# Editing a nanobody against a Toprim domain-containing protein

The target is a Toprim domain-containing protein from Aquificaceae.

Target sequence: MTKEPRNLSEWIKELKKASREAVILVEGKNDKKALSKFSIKNVIDLSGKRYADVVDMLEGKWEKVILLFDLDTHGERINQKMKELLSSQGFLVDENFRNFLKKWNIIHIEEINGGKNS

Starting nanobody, numbered sequentially along the chain: EVQLVESGGGLVQPGGSLRLSCAASGVIDRIDFVGWFRQAPGKGREFVATHLRLRNRGRTNYADSVKGRFTISRDNAGNSVYLQMNSLRAEDTAVYYCLFDGGLGPVGEPDVGYWGQGTQVTVSS

This is the structural model for those sequences.
Amino acid sequence: MTKEPRNLSEWIKELKKASREAVILVEGKNDKKALSKFSIKNVIDLSGKRYADVVDMLEGKWEKVILLFDLDTHGERINQKMKELLSSQGFLVDENFRNFLKKWNIIHIEEINGGKNS
Amino acid sequence: EVQLVESGGGLVQPGGSLRLSCAASGVIDRIDFVGWFRQAPGKGREFVATHLRLRNRGRTNYADSVKGRFTISRDNAGNSVYLQMNSLRAEDTAVYYCLFDGGLGPVGEPDVGYWGQGTQVTVSS
């Protein structure tokens, strides 16, 4: 992400642009479904997968990875583990999109609905 | 309970070699990821060499600064990992830590990674 989005709508536009050159990792199928509503399809959900399987899926296909795990305790544990693993395997890991959601108090990726939150 | 015992560090002249060993004391049922990391004074910990077991193959990676000079290996039982360090340079001076990570199981499971306490490598004339 090369500029600071001012709101969720801009964040979505920047994420879609970035996903042309990177794969997005999310926790589950609902997260993937939420992003697909905005035509962001270069998304892999981790449900039912082992950490090592994720490396195997990405090898030779992607060099840059965007982490979009929920911002609760469970999602933070996955984020830290996946970041450490992928970085040690030579992938470029992007956490910036996830970090901006913290600024807007969005905890769960499946809550992304074009900026409506009430 | 698993403890990692590192050995093989020491003082060596530039151009010399050392072989680091790390052995797990205990039962580790599945180790998918092993590695060596190092921390020089005043710097953060950096990756040196890693080996990840994938379904049909292993994947070994090295930091650019050590490629061609260092070699990671592990025994067949998977309870020991080694780092052969050749053509050592002053900038390789650091505390070297091993990592055994059996927590590369299902995503979201608690972290079961084990770190050694470190072994000092000093490269000085």
């Amino acid at each position: 992400m090369t500029k600071e989005p001012r709101n969720l709508s801009e964040w979505i536009k920047e994420l879609k642009k970035a996903s042309r050159e990177a794969v997005i990792l999310v926790e589950g199928k609902n997260d993937k479904k939420a992003l697909s509503k905005f035509s962001i399809k270069n998304v892999i959900d981790l449900s039912g997968k082992r950490y090592a399987d994720v490396v195997d899926m990405l090898e030779g296909k992607w060099e840059k990875v965007i982490l979009l795990f929920d911002l609760d305790t469970h999602g933070e544990r996955i984020n830290q583990k996946m970041k450490e693993l992928l970085s040690s395997q030579g992938f470029l890991v992007d956490e910036n999109f996830r970090n901006f959601l913290k600024k807007w108090n969005i905890i769960h990726i499946e809550e992304i609905n074009g900026g409506k939150n009430s | 309970e698993v403890q990692l015992v590192e050995s093989g560090g020491g003082l060596v002249q530039p151009g010399g070699s050392l072989r680091l060993s790390c052995a797990a004391s205990g039962v580790i049922d599945r180790i998918d990821f092993v590695g060596w990391f190092r921390q020089a004074p005043g710097k953060g910990r950096e990756f040196v060499a890693t080996h990840l077991r994938l379904r049909n193959r292993g994947r070994t990676n090295y930091a650019d600064s050590v490629k061609g000079r260092f070699t990671i290996s592990r025994d067949n039982a998977g309870n020991s990992v080694y780092l052969q360090m050749n053509s050592l340079r002053a900038e390789d001076t650091a505390v070297y830590y091993c990592l055994f990570d059996g927590g590369l199981g299902p995503v979201g499971e608690p972290d079961v990674g084990y770190w050694g306490q470190g072994t000092q490598v000093t490269v000085s004339s």

All structures and binding effects are computed rather than measured, and may be mistaken.

## Trial 1: L52Y

The CDR2 edit L52Y is predicted to loosen binding relative to the starting design. It replaces leucine with a larger aromatic side chain, but neither binder can be placed reliably on the target, so contacts cannot explain the decline. The edit is dropped.

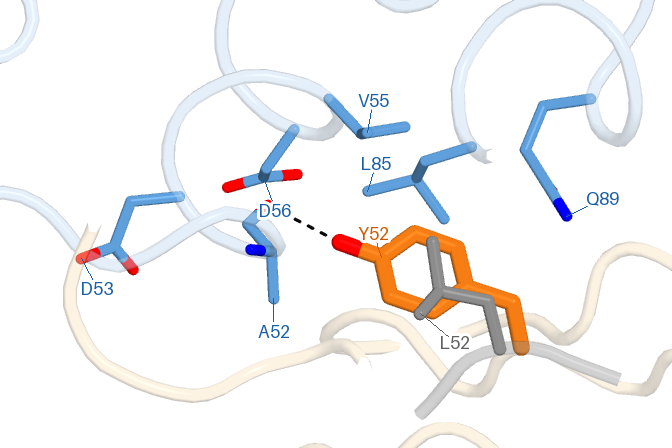
L52Y, with the old side chain in gray, the new one in orange and target residues including A52, V55 and L85 in blue. Only one of the repeated predictions is pictured each time, with dashes for its possible hydrogen bonds; the text counts only contacts that most of the models share.

## Trial 2: P110S

With P110S in CDR3, the binder is expected to perform like the starting design. Serine frees the backbone from proline's ring, yet the binding arrangement remains uncertain. The starting design stays in place.

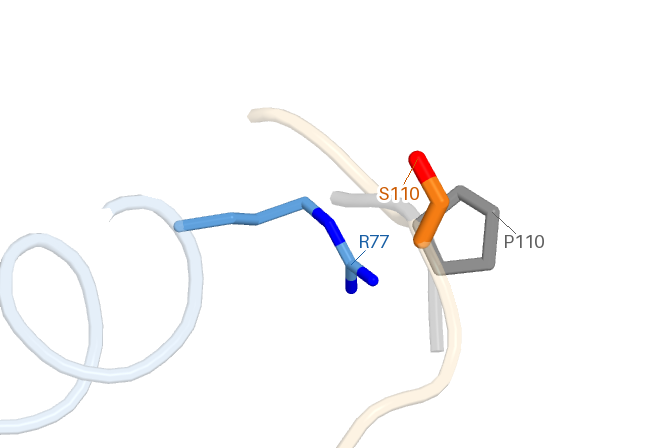
P110S beside target R77.

## Trial 3: F33V+G105V

When F33V+G105V is introduced, predicted binding improves. The binder now adopts a defined position, with V33 in CDR1 against target Y51 and V105 in CDR3 against target L46, Y51 and M82. Compact, nonpolar valines plausibly suit this hydrophobic patch, although neither edit can be credited alone. Both are carried forward.

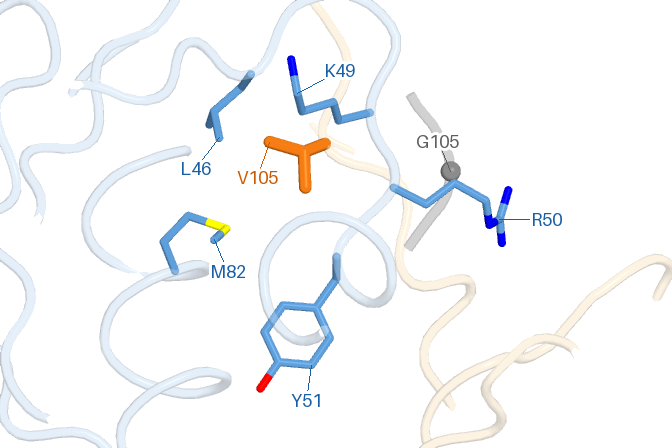
G105V near target L46, Y51 and M82, with the old binder laid onto the new pose.

## Trial 4: G108N

With G108N in CDR3, the modelled association seems to improve over the best design so far. The glycine only grazes target H74, and the asparagine has no consistent partner, so direct contacts do not account for the gain. The edit is kept.

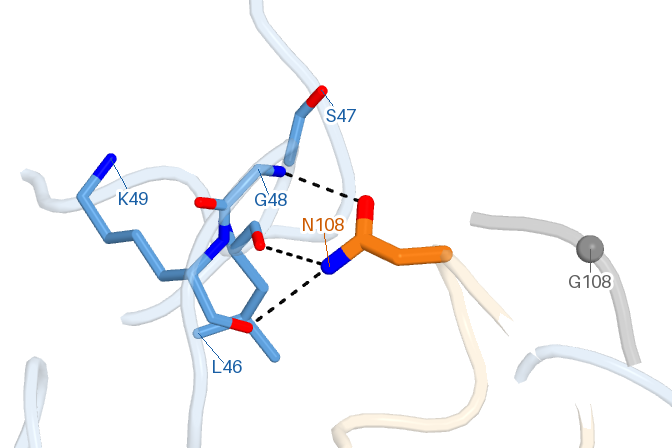
G108N near target L46, S47, G48 and K49, with the old binder laid onto the new pose.

## Trial 5: R53S

For the R53S variant, predicted affinity falls sharply. Binder R53 in CDR2 has only marginal contact with target A52, yet with serine the complex loses its defined arrangement. That contact seems too small to explain the loss, which suggests an indirect role such as supporting the loop. Arginine is retained.

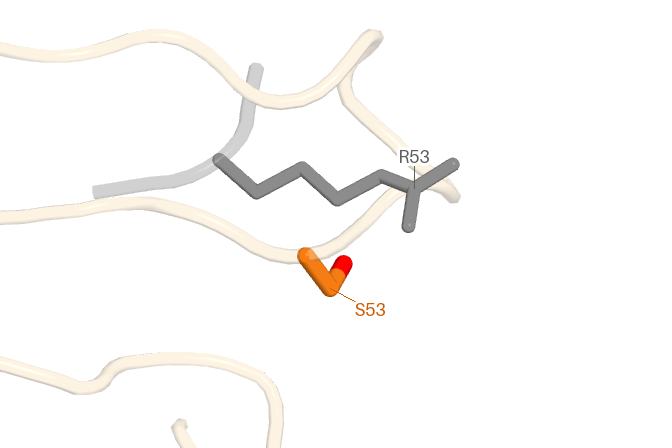
R53S, with no target residue close enough to be drawn.

## Trial 6: L104T

The CDR3 edit L104T is predicted to tighten binding. Threonine gives up leucine's packing against target R50 but keeps the backbone hydrogen bond to target K81. Elsewhere, binder E109 gains a salt bridge with target R50, while binder V105 loses contact with target M82. The smaller, polar side chain may leave the arginine freer to pair with an acid. The edit is carried forward.

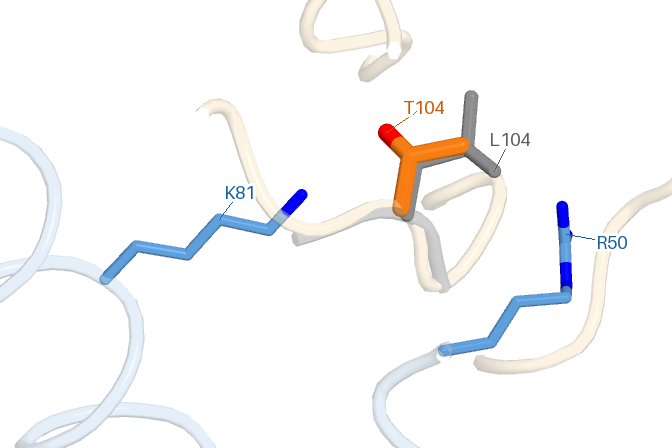
L104T with target R50 and K81.

## Trial 7: P106Y

With P106Y in CDR3, the binder is computed to underperform the best design so far by a wide margin. Proline rests against target I78 and K81, whereas tyrosine merely brushes target R50. Binder F37, T50 and R59 lose contacts with target E84, S88 and Q89, respectively, although binder L54 and V107 gain contacts with target V55 and H74. Proline's compact, rigid ring probably helps seat the loop, and it is retained.

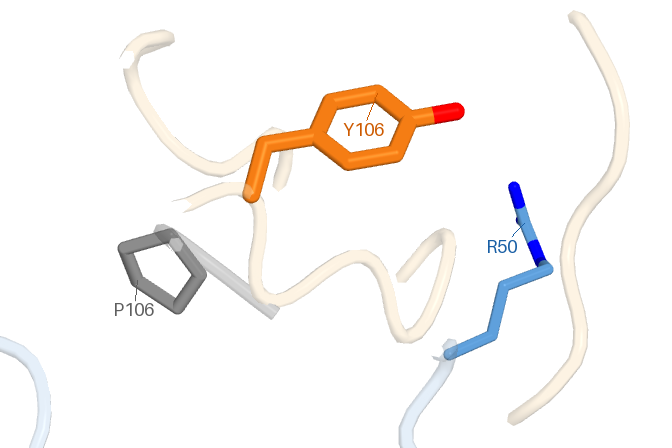
P106Y near target R50, with the old binder laid onto the new pose.

## Trial 8: V107P

When V107P is introduced into CDR3, predicted binding weakens. Valine lies against target E27 and I78, but proline makes no lasting contact, and binder R59 loses its backbone hydrogen bond to target Q89. Proline may restrict the backbone in a way that prevents the same packing. The edit is dropped.

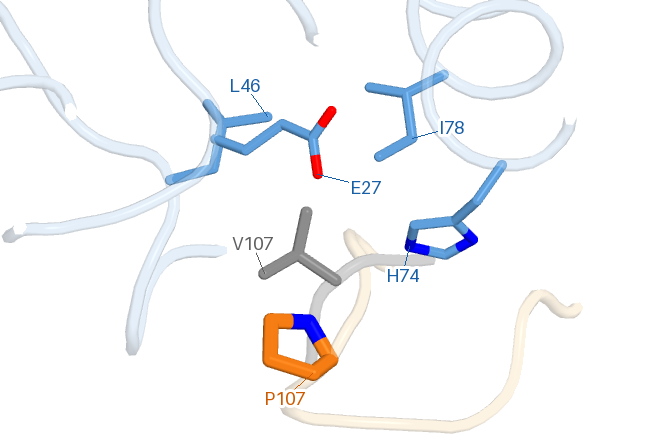
V107P with target E27, L46, H74 and I78.

## Trial 9: P106R

With P106R, the modelled association seems to deteriorate greatly. Packing against target I78 and K81 gives way to glancing contacts with target L46, G48 and K49. Binder V105 gains contact with target Y51, but binder F37, R59 and N108 lose interactions. Nearby target lysines may repel arginine, though the similar result with neutral tyrosine points more toward the loss of proline's shape. Proline stays.

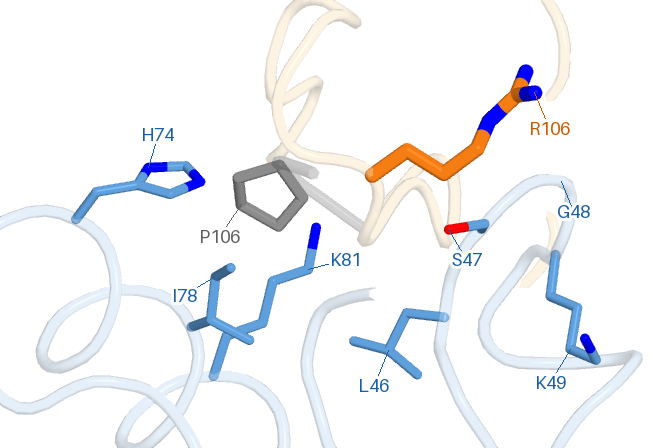
P106R with target residues including L46, K49, I78 and K81.

## Trial 10: R30Q

For the R30Q variant, predicted affinity stays about level. Binder R30 in CDR1 lies against target R50, bringing two positive charges together. Glutamine removes the repulsion along with most of the packing, and these effects may cancel. Binder L54 also gains contact with target V55. The edit is not adopted.

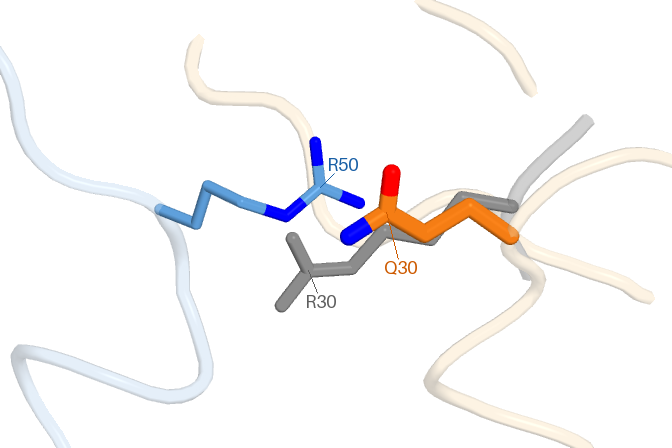
R30Q beside target R50.

## Trial 11: T50R+R53E

The CDR2 pair T50R+R53E is predicted to make binding much looser. Beforehand, binder T50 sits against target S88 and binder R53 skims target A52. Afterward, no reliable placement emerges. Arginine may be too bulky for threonine's site, and R53S already suggests that removing binder R53 is costly, but the two effects cannot be separated here. Both edits are dropped.

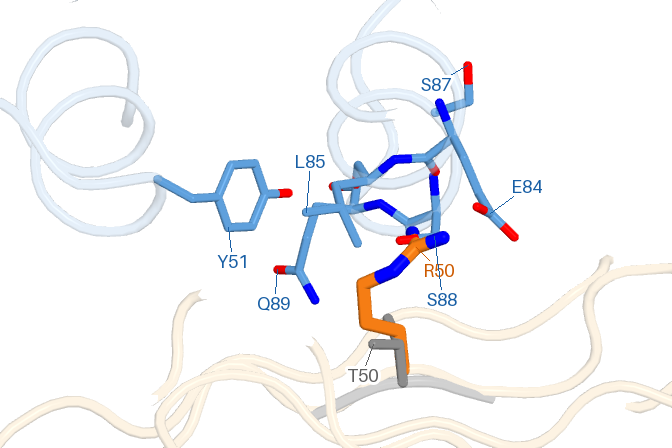
T50R near target E84, S88 and Q89, with the variant laid onto the earlier design's pose.

## Trial 12: V33Y

With V33Y in CDR1, the binder is expected to outperform the best design so far. Valine contacts only target Y51, while tyrosine also reaches target E84 and L85 and forms hydrogen bonds to target E84 and S88. A ring tipped with a hydroxyl appears well matched to this partly nonpolar, partly polar surface.

Binder D101 gains packing against target Y51, and binder V105 against target Y51 and M82. In exchange, binder L52 leaves target A52, and binder T104 and N108 lose hydrogen bonds to target K81 and K49, respectively. The edit is carried forward.

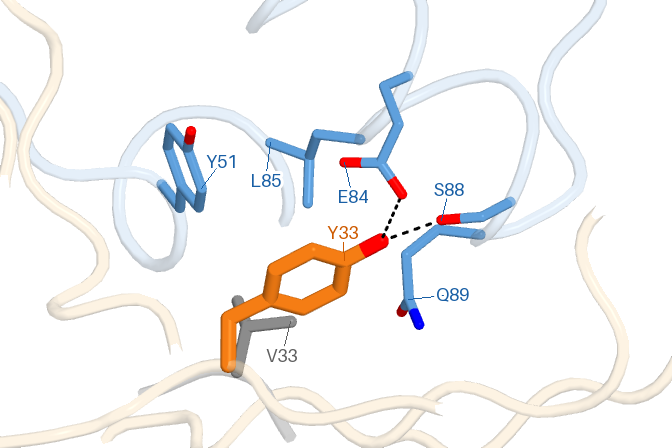
V33Y with target Y51, E84, L85, S88 and Q89.

## Trial 13: T104Y+P106Y

When T104Y+P106Y is introduced, predicted binding is greatly weakened. Binder Y104 packs against target R50, which threonine only grazes. Binder Y106, however, loses proline's packing against target I78 and its backbone hydrogen bond to target H74, and the salt bridge from binder D111 to target R77 disappears. The result fits the earlier losses at position 106, although the share due to T104Y is unknown. Neither edit is kept.

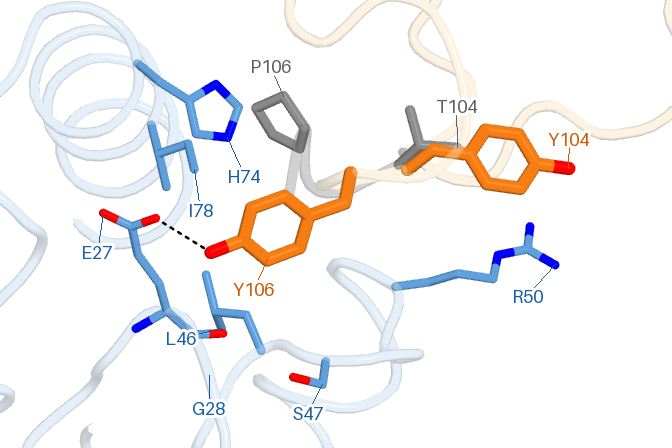
T104Y+P106Y with target residues including R50, H74 and I78.

## Trial 14: V107P

With V107P, now in the binder carrying Y33, the modelled association again seems to deteriorate. Valine's contacts with target E27, L46 and I78 have no stable replacement, and binder F37 parts from target E84. The same outcome in two backgrounds suggests a local preference for valine over proline. The edit is dropped.

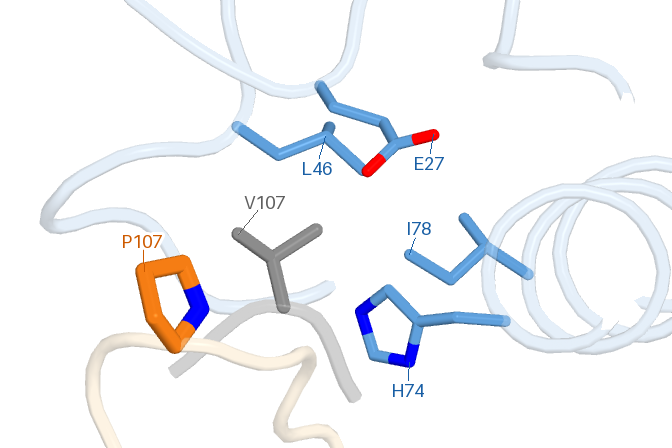
V107P near target E27, L46, H74 and I78.

## Trial 15: G103M

For the G103M variant, predicted affinity falls steeply. Binder G103 in CDR3 forms a backbone-to-backbone hydrogen bond with target Y51. Methionine keeps it, bonds similarly with target A52, and packs against target Y51, K81 and L85.

The binder shifts, however. Its G102, T104 and V107 gain backbone hydrogen bonds, but target R50 loses its salt bridge with binder D32 and its contact with binder R30. Making room for a side chain probably displaces a more favorable overall fit, despite the added local contacts. Glycine is retained.

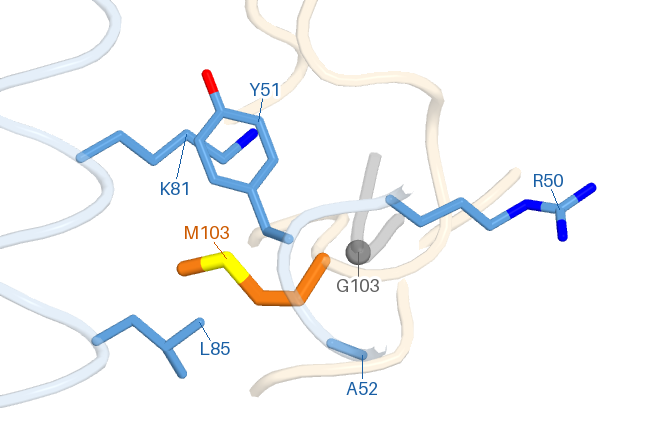
G103M with target R50, Y51, A52, K81 and L85.

## The final design and what the predictions favor

The best design overall comes from trial 12 and carries F33Y+L104T+G105V+G108N relative to the start. It is predicted to bind far better than the starting design, with moderate confidence in the modelled interface.

Final sequence: EVQLVESGGGLVQPGGSLRLSCAASGVIDRIDYVGWFRQAPGKGREFVATHLRLRNRGRTNYADSVKGRFTISRDNAGNSVYLQMNSLRAEDTAVYYCLFDGGTVPVNEPDVGYWGQGTQVTVSS

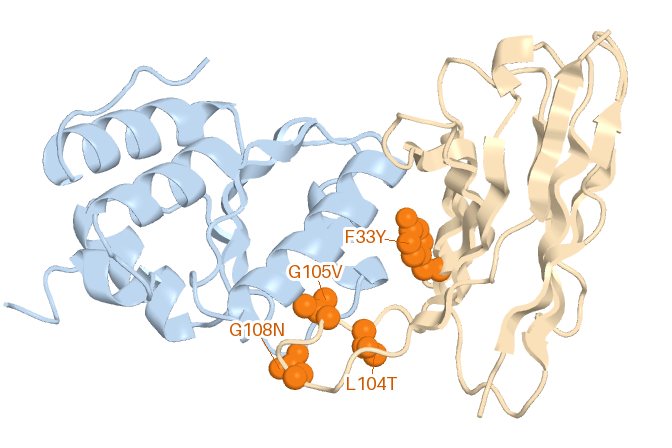
The final complex, with the target in pale blue, the binder in pale orange and side chains that differ from the start as orange spheres.

The predictions favor a binder that covers target Y51 and the helical surface from I78 to Q89. At binder position 33 they prefer tyrosine to valine, apparently for its combination of packing and hydrogen bonding. In CDR3 they favor compact residues: glycine at 103, threonine at 104, valine at 105 against target L46, Y51 and M82, and proline at 106 and valine at 107 against target I78. Asparagine is preferred to glycine at 108 for reasons the contacts leave unclear.

Around this core, the model pairs binder acids D32, D101 and D111 with the target's basic R50, R77 and K81 region, and binder R57 and R59 with its acidic D56 and E59 region. Binder F37, F47, T50, L52, L54 and N61 add packing, though the trials do not isolate these contributions in a defined complex. The predictions disfavor bulky replacements at binder positions 103 and 106, proline at 107, and removal of R53, even though that arginine scarcely meets the target.